The target is the bacterial small ribosomal subunit protein bS6.

Target sequence: MLTEYEMVTLFHPRLDEEGVEQVSQWLQDRIASLGGEDITVIPWGRRKLAYPIQKQLEATYIQIDFKLDGSRVAELTRAMRIHEDIMRQLVVRKQDL

Starting nanobody, numbered sequentially along the chain: EVQLQASGGGLVQPGGSLRLSCAASGISSIGYDMSWYRQAPGKQREVVATIAVAIGPNYQDSVEGRFTISRDMAKNTVYLQMNSLKPEDTAVYFCNAEDMRYEGRDYWGQGTQVTVSS

Modelled complex:
Amino acid sequence: MLTEYEMVTLFHPRLDEEGVEQVSQWLQDRIASLGGEDITVIPWGRRKLAYPIQKQLEATYIQIDFKLDGSRVAELTRAMRIHEDIMRQLVVRKQDL
Amino acid sequence: EVQLQASGGGLVQPGGSLRLSCAASGISSIGYDMSWYRQAPGKQREVVATIAVAIGPNYQDSVEGRFTISRDMAKNTVYLQMNSLKPEDTAVYFCNAEDMRYEGRDYWGQGTQVTVSS
Repeated sequence: MLTEYEMVTLFHPRLDEEGVEQVSQWLQDRIASLGGEDITVIPWGRRKLAYPIQKQLEATYIQIDFKLDGSRVAELTRAMRIHEDIMRQLVVRKQDL
Repeated sequence: EVQLQASGGGLVQPGGSLRLSCAASGISSIGYDMSWYRQAPGKQREVVATIAVAIGPNYQDSVEGRFTISRDMAKNTVYLQMNSLKPEDTAVYFCNAEDMRYEGRDYWGQGTQVTVSS
């Protein structure tokens, strides 16, 4: 039913700490609204990009781990894609290491 | 224990192809930028290609169009497809995993020799 996911989100560097927290909370609320569980936020901090995205040389990275029904992942990524402060995202199933 | 195991090197004629593999264990696939480096005799180690988390591949100018870096997240393995090989590509190739969560921590695989000779 629920699958474990790891997600990395790159936020536009114009966001300050308060802005990052607000968008991070919005993401968590969105995951929960889709029936997501066990949501954990792991900030990576501001990092230089391997190449420019939207003319930016850096971004704020946040990892969010969660459980969610796989059929709802597209709804989550669609909401993120239209958010003006989210530059990139990657969602993968959690694998044993 | 974090381990990176690089393989796929060999001897090939100019114009030939090789595919390098780097299998990672002990690390999460999402938390690391993966790169291939190479070091020719008497030269400094240089980055050849990087596949960055959520961003994608980036290449050294001299290999762009000939080499393709790719990543299988489920197998936690990174590949370097090397086409149209030239004698200048002769080097020991190393894979590297840079930890995006803990600044300054990265891991190196053992090298795999690539030799391009006529």

All structures and effects on binding described here come from computational prediction, and none has been measured.

## Candidate 1: E103G

Glu103, in the binder's CDR3, only grazes target Arg47. Against the target, E103G makes for an essentially unchanged binder in the prediction, so the starting design remains the current lead.

Gly103 keeps no steady contact, while binder Gly56 and Arg101 gain backbone hydrogen bonds to target Tyr51 and Arg47, respectively. Despite lying near an opposite charge, the glutamate seems to contribute little.

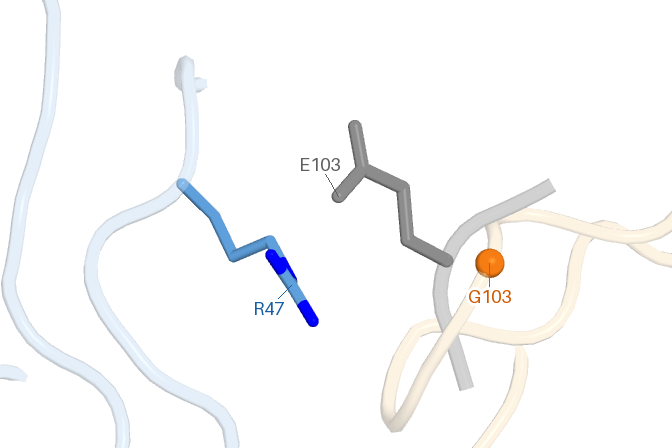
E103G beside target Arg47, with the old side chain in gray, the new in orange and target residues in blue. Here and below, any dashes link polar atoms that lie close in one sampled model; the text follows the consensus of the predictions, so the two can differ.

## Candidate 2: I30Y/M100D

Binder Ile30, in CDR1, packs against target Glu6, Met7, Val8 and Val92. Met100, in CDR3, lies against target Trp44, Arg47 and Tyr61, and its backbone hydrogen-bonds to Arg47. For the I30Y/M100D variant, predicted binding deteriorates sharply, and neither substitution is kept.

No reliable bound structure emerges. Tyrosine brings a hydroxyl to a largely nonpolar patch, and aspartate puts a short, charged group among aromatic rings. Either could be responsible.

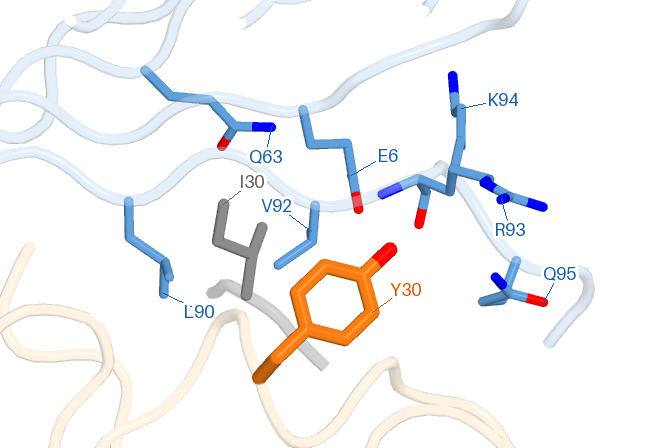
I30Y, with the variant laid onto the earlier pose, near target Glu6, Gln63, Leu90 and Val92.

## Candidate 3: R101W

Arg101, in the binder's CDR3, rests on target Trp44. The R101W variant, set against the current lead, is predicted to be a much weaker binder and is set aside.

It cannot be placed on the target with confidence. Arginine can lay its flexible chain and positive charge across an aromatic ring, an arrangement that a rigid, neutral tryptophan may be unable to reproduce.

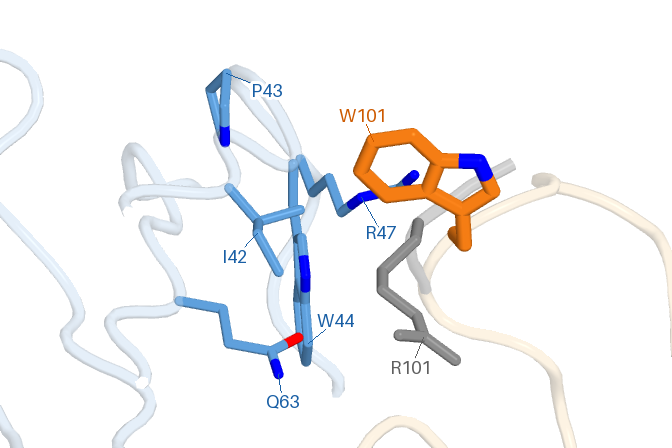
R101W near target Ile42, Pro43, Trp44, Arg47 and Gln63.

## Candidate 4: E103A

Binder Glu103, at the fringe of target Arg47, now becomes alanine. The predicted binding outcome for E103A, with the current lead as the point of comparison, is a wash, and the lead stands.

Ala103 brushes Arg47 much as glutamate does. Since glycine is also tolerated, this position probably needs neither the charge nor the length of its original side chain.

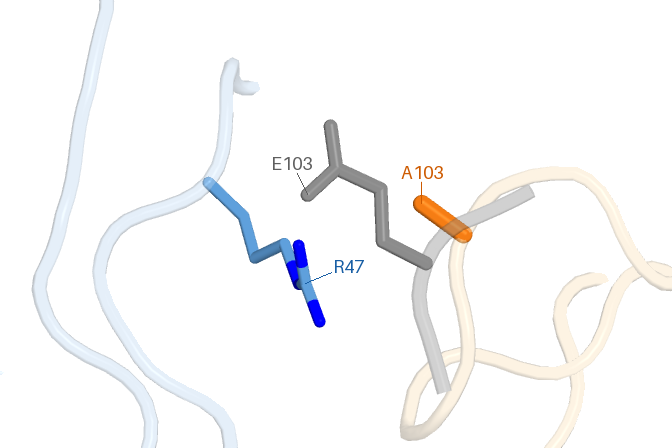
E103A beside target Arg47.

## Candidate 5: I30F

This substitution changes only binder Ile30, which sits against target Glu6, Met7, Val8 and Val92. I30F makes for a better binder in the model and becomes the current lead.

Phe30 keeps Glu6, Val8 and Val92, gives up close packing with Met7, and reaches target Leu90 and Leu97. The likely benefit is fuller coverage of the nonpolar side chains on these target strands. The result does not reveal which substitution hurt I30Y/M100D, because tyrosine's hydroxyl is never tested alone.

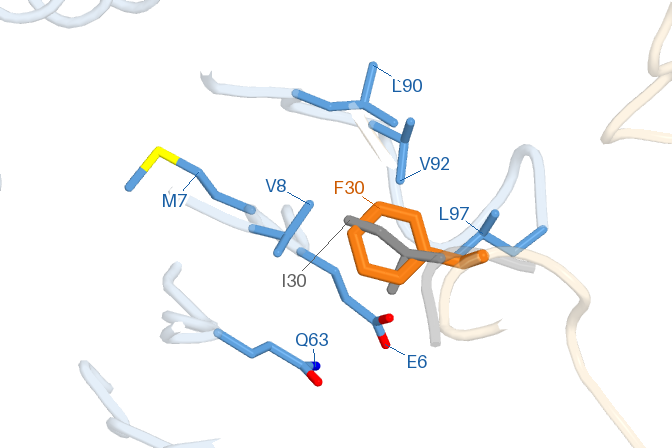
I30F among target Glu6, Met7, Val8, Leu90, Val92 and Leu97.

## Candidate 6: G31W

Gly31, the next residue in the binder's CDR1, makes only glancing contact with target Trp44. For the G31W variant, computed binding deteriorates greatly, and glycine stays.

Trp31 hydrogen-bonds to target Glu6 and packs against Glu6, Val8, Trp44, Val92 and Leu97. However, binder Phe30 loses its packing on Glu6 and Val8. The large ring appears to compete with its neighbor for the same surface, so contacts gained by one residue must be weighed against those it displaces.

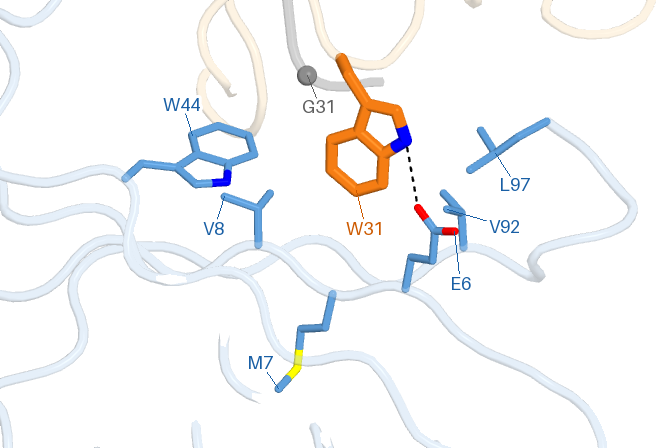
G31W among target Glu6, Val8, Trp44, Val92 and Leu97.

## Candidate 7: M100L/R101W

Binder Met100 and Arg101 both lean on target Trp44, and Met100 also contacts Arg47 and Tyr61. The M100L/R101W variant is expected to be a far weaker binder than the current lead and is dropped.

The prediction settles on no trustworthy complex. R101W is already damaging alone and could account for the whole effect, so little can be learned here about leucine at position 100.

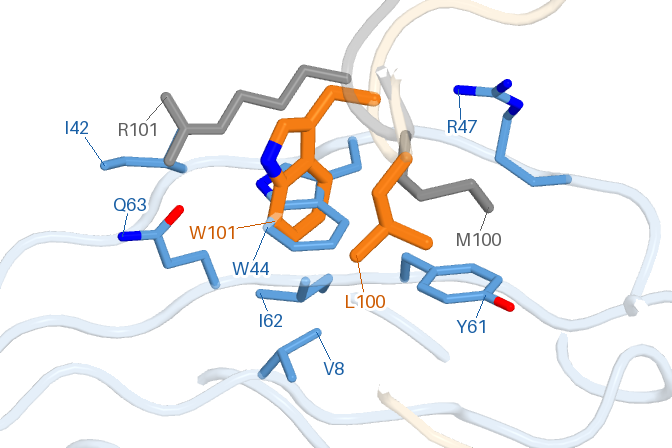
M100L/R101W, with the variant laid onto the earlier pose, near target Trp44, Arg47, Tyr61 and Gln63.

## Candidate 8: S28Y/G31A

Binder Ser28 hydrogen-bonds to target Glu6 in the starting design, but in the current lead it merely skims Leu97. Gly31 is just within reach of target Trp44. The modelled binding outcome for S28Y/G31A is a gain, and both substitutions join Phe30 in the current lead.

Tyr28 hydrogen-bonds to Glu6 and packs against Leu97, pairing a polar tip with a nonpolar ring. Ala31 now rests on Trp44, its methyl group plausibly filling a small gap without the crowding that tryptophan causes. Since they arrive together, neither can be given the credit alone.

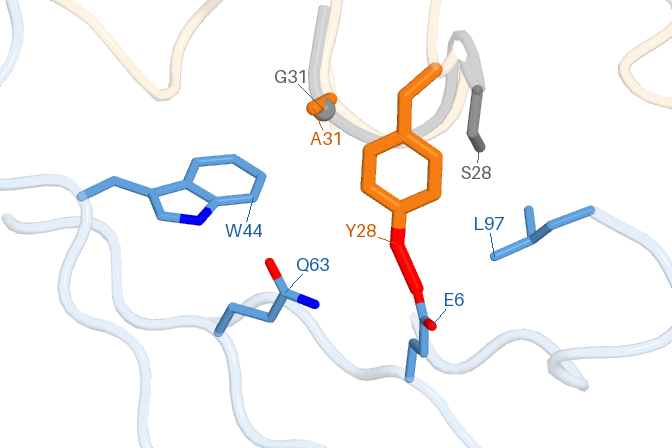
S28Y/G31A with target Glu6, Trp44, Gln63 and Leu97.

## Candidate 9: N58I

Asn58, in the binder's CDR2, packs against target Tyr51. N58I makes for a much worse binder in the prediction, so asparagine is retained.

Ile58 still contacts Tyr51 and adds target Ala50, but the backbone hydrogen bond from binder Gly56 to Tyr51 disappears. A side chain that branches close to the backbone may shift CDR2 out of alignment, at a cost the extra packing does not repay.

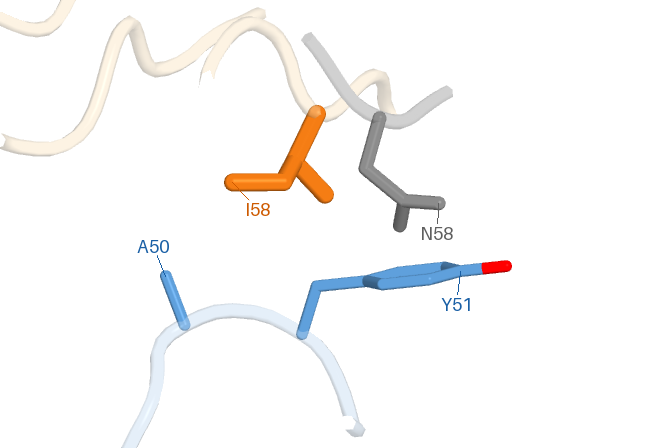
N58I beside target Ala50 and Tyr51.

## Candidate 10: R101V

In the current lead, binder Arg101 covers target Trp44 and hydrogen-bonds through its backbone to Arg47. For the R101V variant, predicted binding falls steeply, and the lead is unchanged.

No convincing docked arrangement is found. Both a small hydrophobic residue and a large aromatic one have now fared badly here, suggesting that arginine's reach, flexibility or charge matters more than nonpolar surface alone.

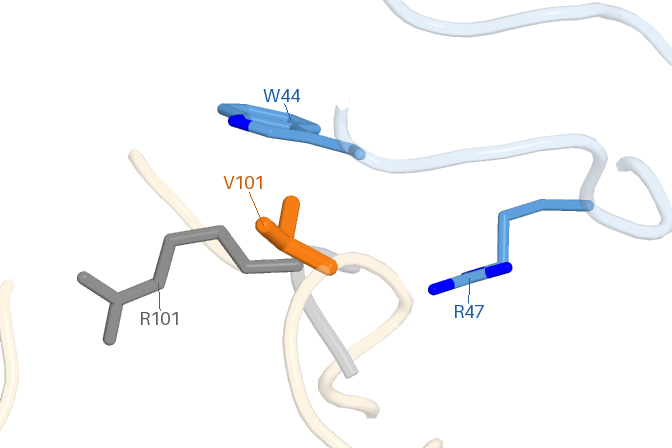
R101V, with the variant laid onto the earlier pose, near target Trp44 and Arg47.

## Candidate 11: T50Y

Binder Thr50, in CDR2, lightly touches target Ala50. The T50Y variant, set against the current lead, is modelled as a far weaker binder and is not carried forward.

Its position on the target is uncertain. A light contact need not imply spare room: tyrosine may collide with the target loop or disturb the binder's own packing.

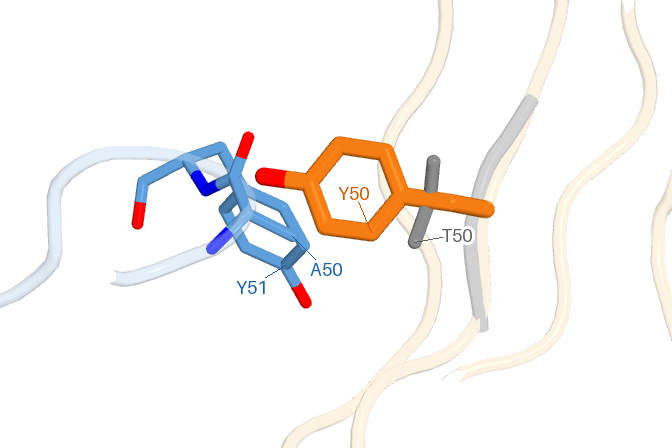
T50Y, with the variant laid onto the earlier pose, near target Ala50 and Tyr51.

## Candidate 12: Y28K/I55E

Binder Tyr28 hydrogen-bonds to target Glu6 and lies against Leu97, while Ile55, in CDR2, nestles among target Leu10, Tyr51 and Ile53. The computed binding outcome for Y28K/I55E is a heavy loss, and both substitutions are discarded.

No dependable complex is predicted. Lysine could in principle pair with Glu6, but it lacks the ring that meets Leu97. Glutamate among the nonpolar neighbors of position 55 is a likely liability, since burying a charge is costly, though its effect is not isolated.

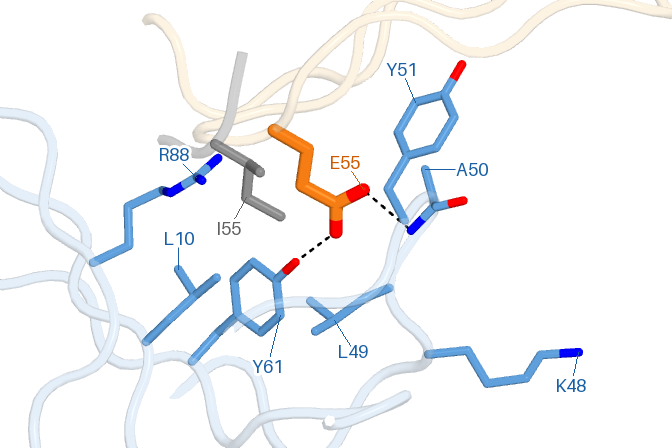
I55E near target Leu10, Leu49, Tyr51, Tyr61 and Arg88.

## Candidate 13: A31M/A52W

Binder Ala31 sits on target Trp44, and Ala52, in CDR2, grazes target Ala50 and Tyr51. A31M/A52W is predicted to make for a far worse binder, so both alanines remain.

The model cannot seat this variant with confidence. Each substitution adds considerable bulk close to the target. Crowding at position 31 would agree with G31W, but Trp52 could equally be the cause.

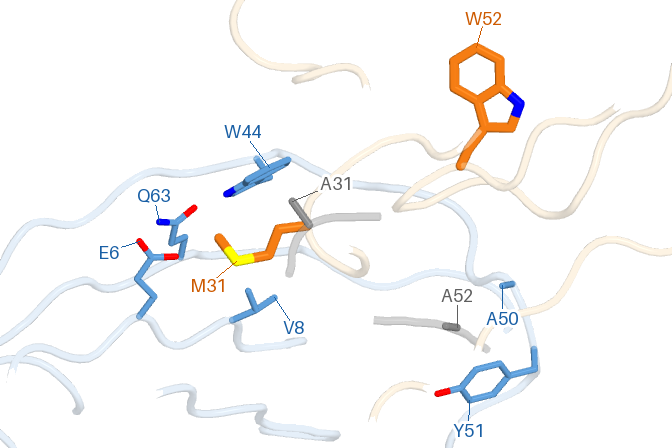
A31M/A52W near target Glu6, Val8, Trp44, Ala50 and Tyr51.

## Candidate 14: I55G/M100L

Binder Ile55 contacts target Leu10, Tyr51 and Ile53, and Met100 contacts target Trp44, Arg47 and Tyr61. For the I55G/M100L variant, expected binding deteriorates severely, and the current lead holds.

The binding mode is unresolved. Glycine removes the side chain from a hydrophobic cluster, while branched leucine may fit less well than flexible methionine. Either change, or both, could explain the result.

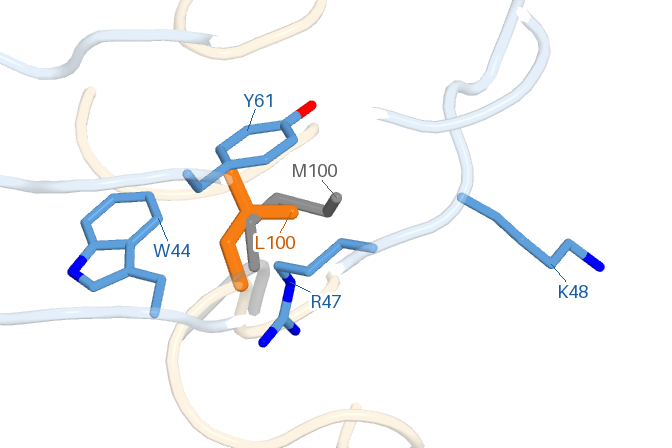
M100L near target Trp44, Arg47, Lys48 and Tyr61.

## Candidate 15: F30L

Binder Phe30 now spreads across target Glu6, Met7, Val8, Trp44, Leu90, Val92 and Leu97. The F30L variant is predicted to be a much stronger binder than the current lead and takes its place.

Leu30 has a smaller footprint, packing against Glu6, Val8, Leu90 and Val92. Elsewhere, binder Tyr28 gains a hydrogen bond and packing with target Gln63, and framework Ala74 forms a backbone-to-backbone hydrogen bond with target Asp96. Leucine apparently retains the contact with Leu90 that isoleucine lacked, while leaving more room than phenylalanine for the surrounding binder to settle.

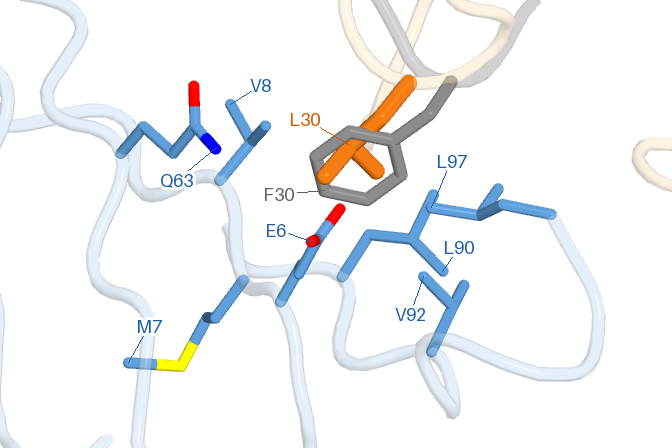
F30L among target Glu6, Val8, Gln63, Leu90, Val92 and Leu97.

## Candidate 16: D33F

Asp33, in the binder's CDR1, has only a faint contact with target Ala50. The predicted binding outcome for D33F, relative to the current lead, is a large loss, and aspartate is kept.

The variant has no well-defined placement. So slight an original contact does not explain the result, although the ring may be too bulky or the aspartate may support the binder's own loops.

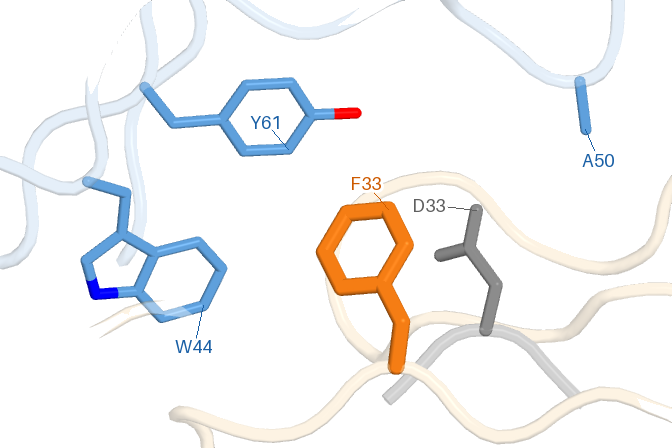
D33F near target Trp44, Ala50 and Tyr61.

## Candidate 17: Y28F/Y102W

Binder Tyr28 hydrogen-bonds to target Glu6 and Gln63 and packs against both, as well as Leu97. Tyr102, in CDR3, makes a backbone hydrogen bond to target Arg47. Y28F/Y102W makes for a much worse binder in the model and is rejected.

Phe28 only brushes target Glu6, Lys94 and Leu97, and Trp102 has no stable contact. Binder Ser29 and the Leu30 backbone gain hydrogen bonds to Glu6, and Val53 meets target Trp44. Meanwhile, binder Ala54 loses target Gln89, and Gly56 and Asn58 lose target Tyr51. The whole binder seems to shift, perhaps for want of the Tyr28 hydroxyl, though Trp102 may share the blame.

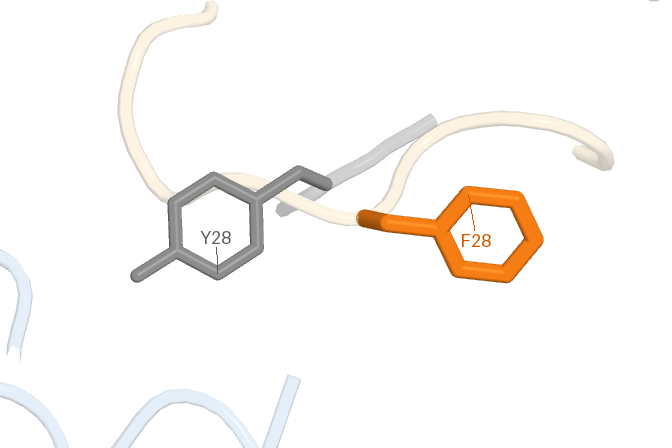
Y28F, with the old binder laid onto the new pose and no target residue close enough to be drawn.

## Candidate 18: A54S

Ala54, in the binder's CDR2, packs against target Gln89. For the A54S variant, predicted binding deteriorates drastically, and alanine stays.

No credible bound pose results. The added hydroxyl may be buried without a partner, but the contacts offer no firm explanation for so large an effect.

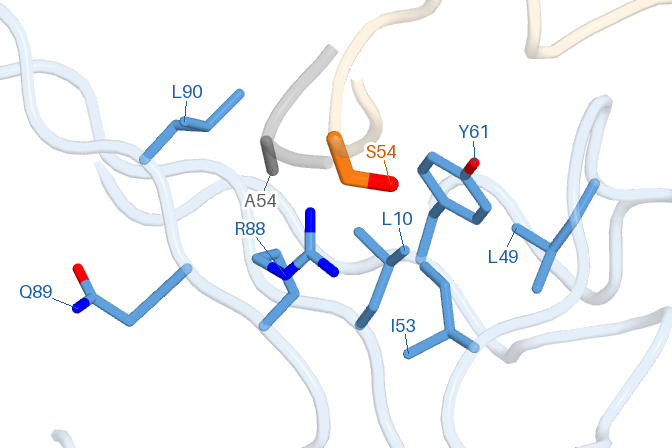
A54S near target Leu10, Ile53, Arg88, Gln89 and Leu90.

## What the target wants

The best design is candidate 15, which carries S28Y/I30L/G31A. Its interface is modelled with confidence, and it is predicted to bind far better than the starting nanobody.

Final sequence: EVQLQASGGGLVQPGGSLRLSCAASGIYSLAYDMSWYRQAPGKQREVVATIAVAIGPNYQDSVEGRFTISRDMAKNTVYLQMNSLKPEDTAVYFCNAEDMRYEGRDYWGQGTQVTVSS

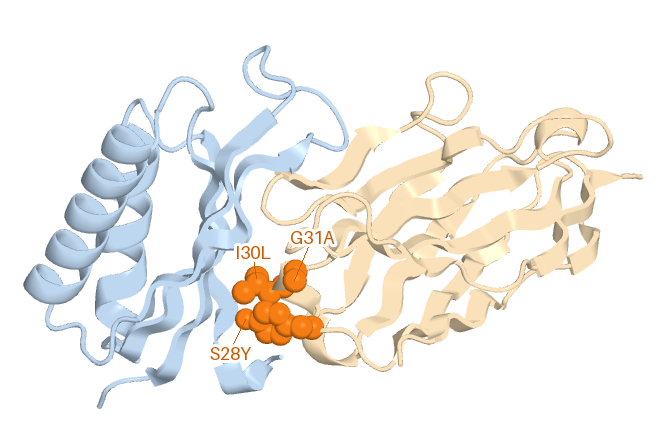
The final complex, with the target in pale blue, the binder in pale orange and side chains that differ from the start as orange spheres.

In the binder's CDR1, the predictions favor a medium-sized hydrophobic residue at position 30, with leucine the best tried, against target Val8, Leu90 and Val92. Beside it, they favor the pairing of Tyr28, which hydrogen-bonds to target Glu6 and Gln63, with a small Ala31 on target Trp44.

In CDR2, they favor keeping Ala54 against target Gln89, nonpolar Ile55 among target Leu10, Tyr51 and Ile53, and Asn58 with the nearby Gly56 backbone bond to Tyr51. In CDR3, the long, flexible Met100 and Arg101 cover target Trp44, while the backbone of residues 100 to 102 holds target Arg47. The evidence for Arg101 is direct, whereas Ile55 and Met100 are changed only alongside other residues. Position 103 tolerates glycine or alanine.

The predictions disfavor large rings at binder positions 31, 33 and 50, serine at 54, isoleucine at 58 and hydrophobic replacements for Arg101. Throughout, they favor side chains that fit while preserving their neighbors' packing and hydrogen bonds over those that simply touch more of the target.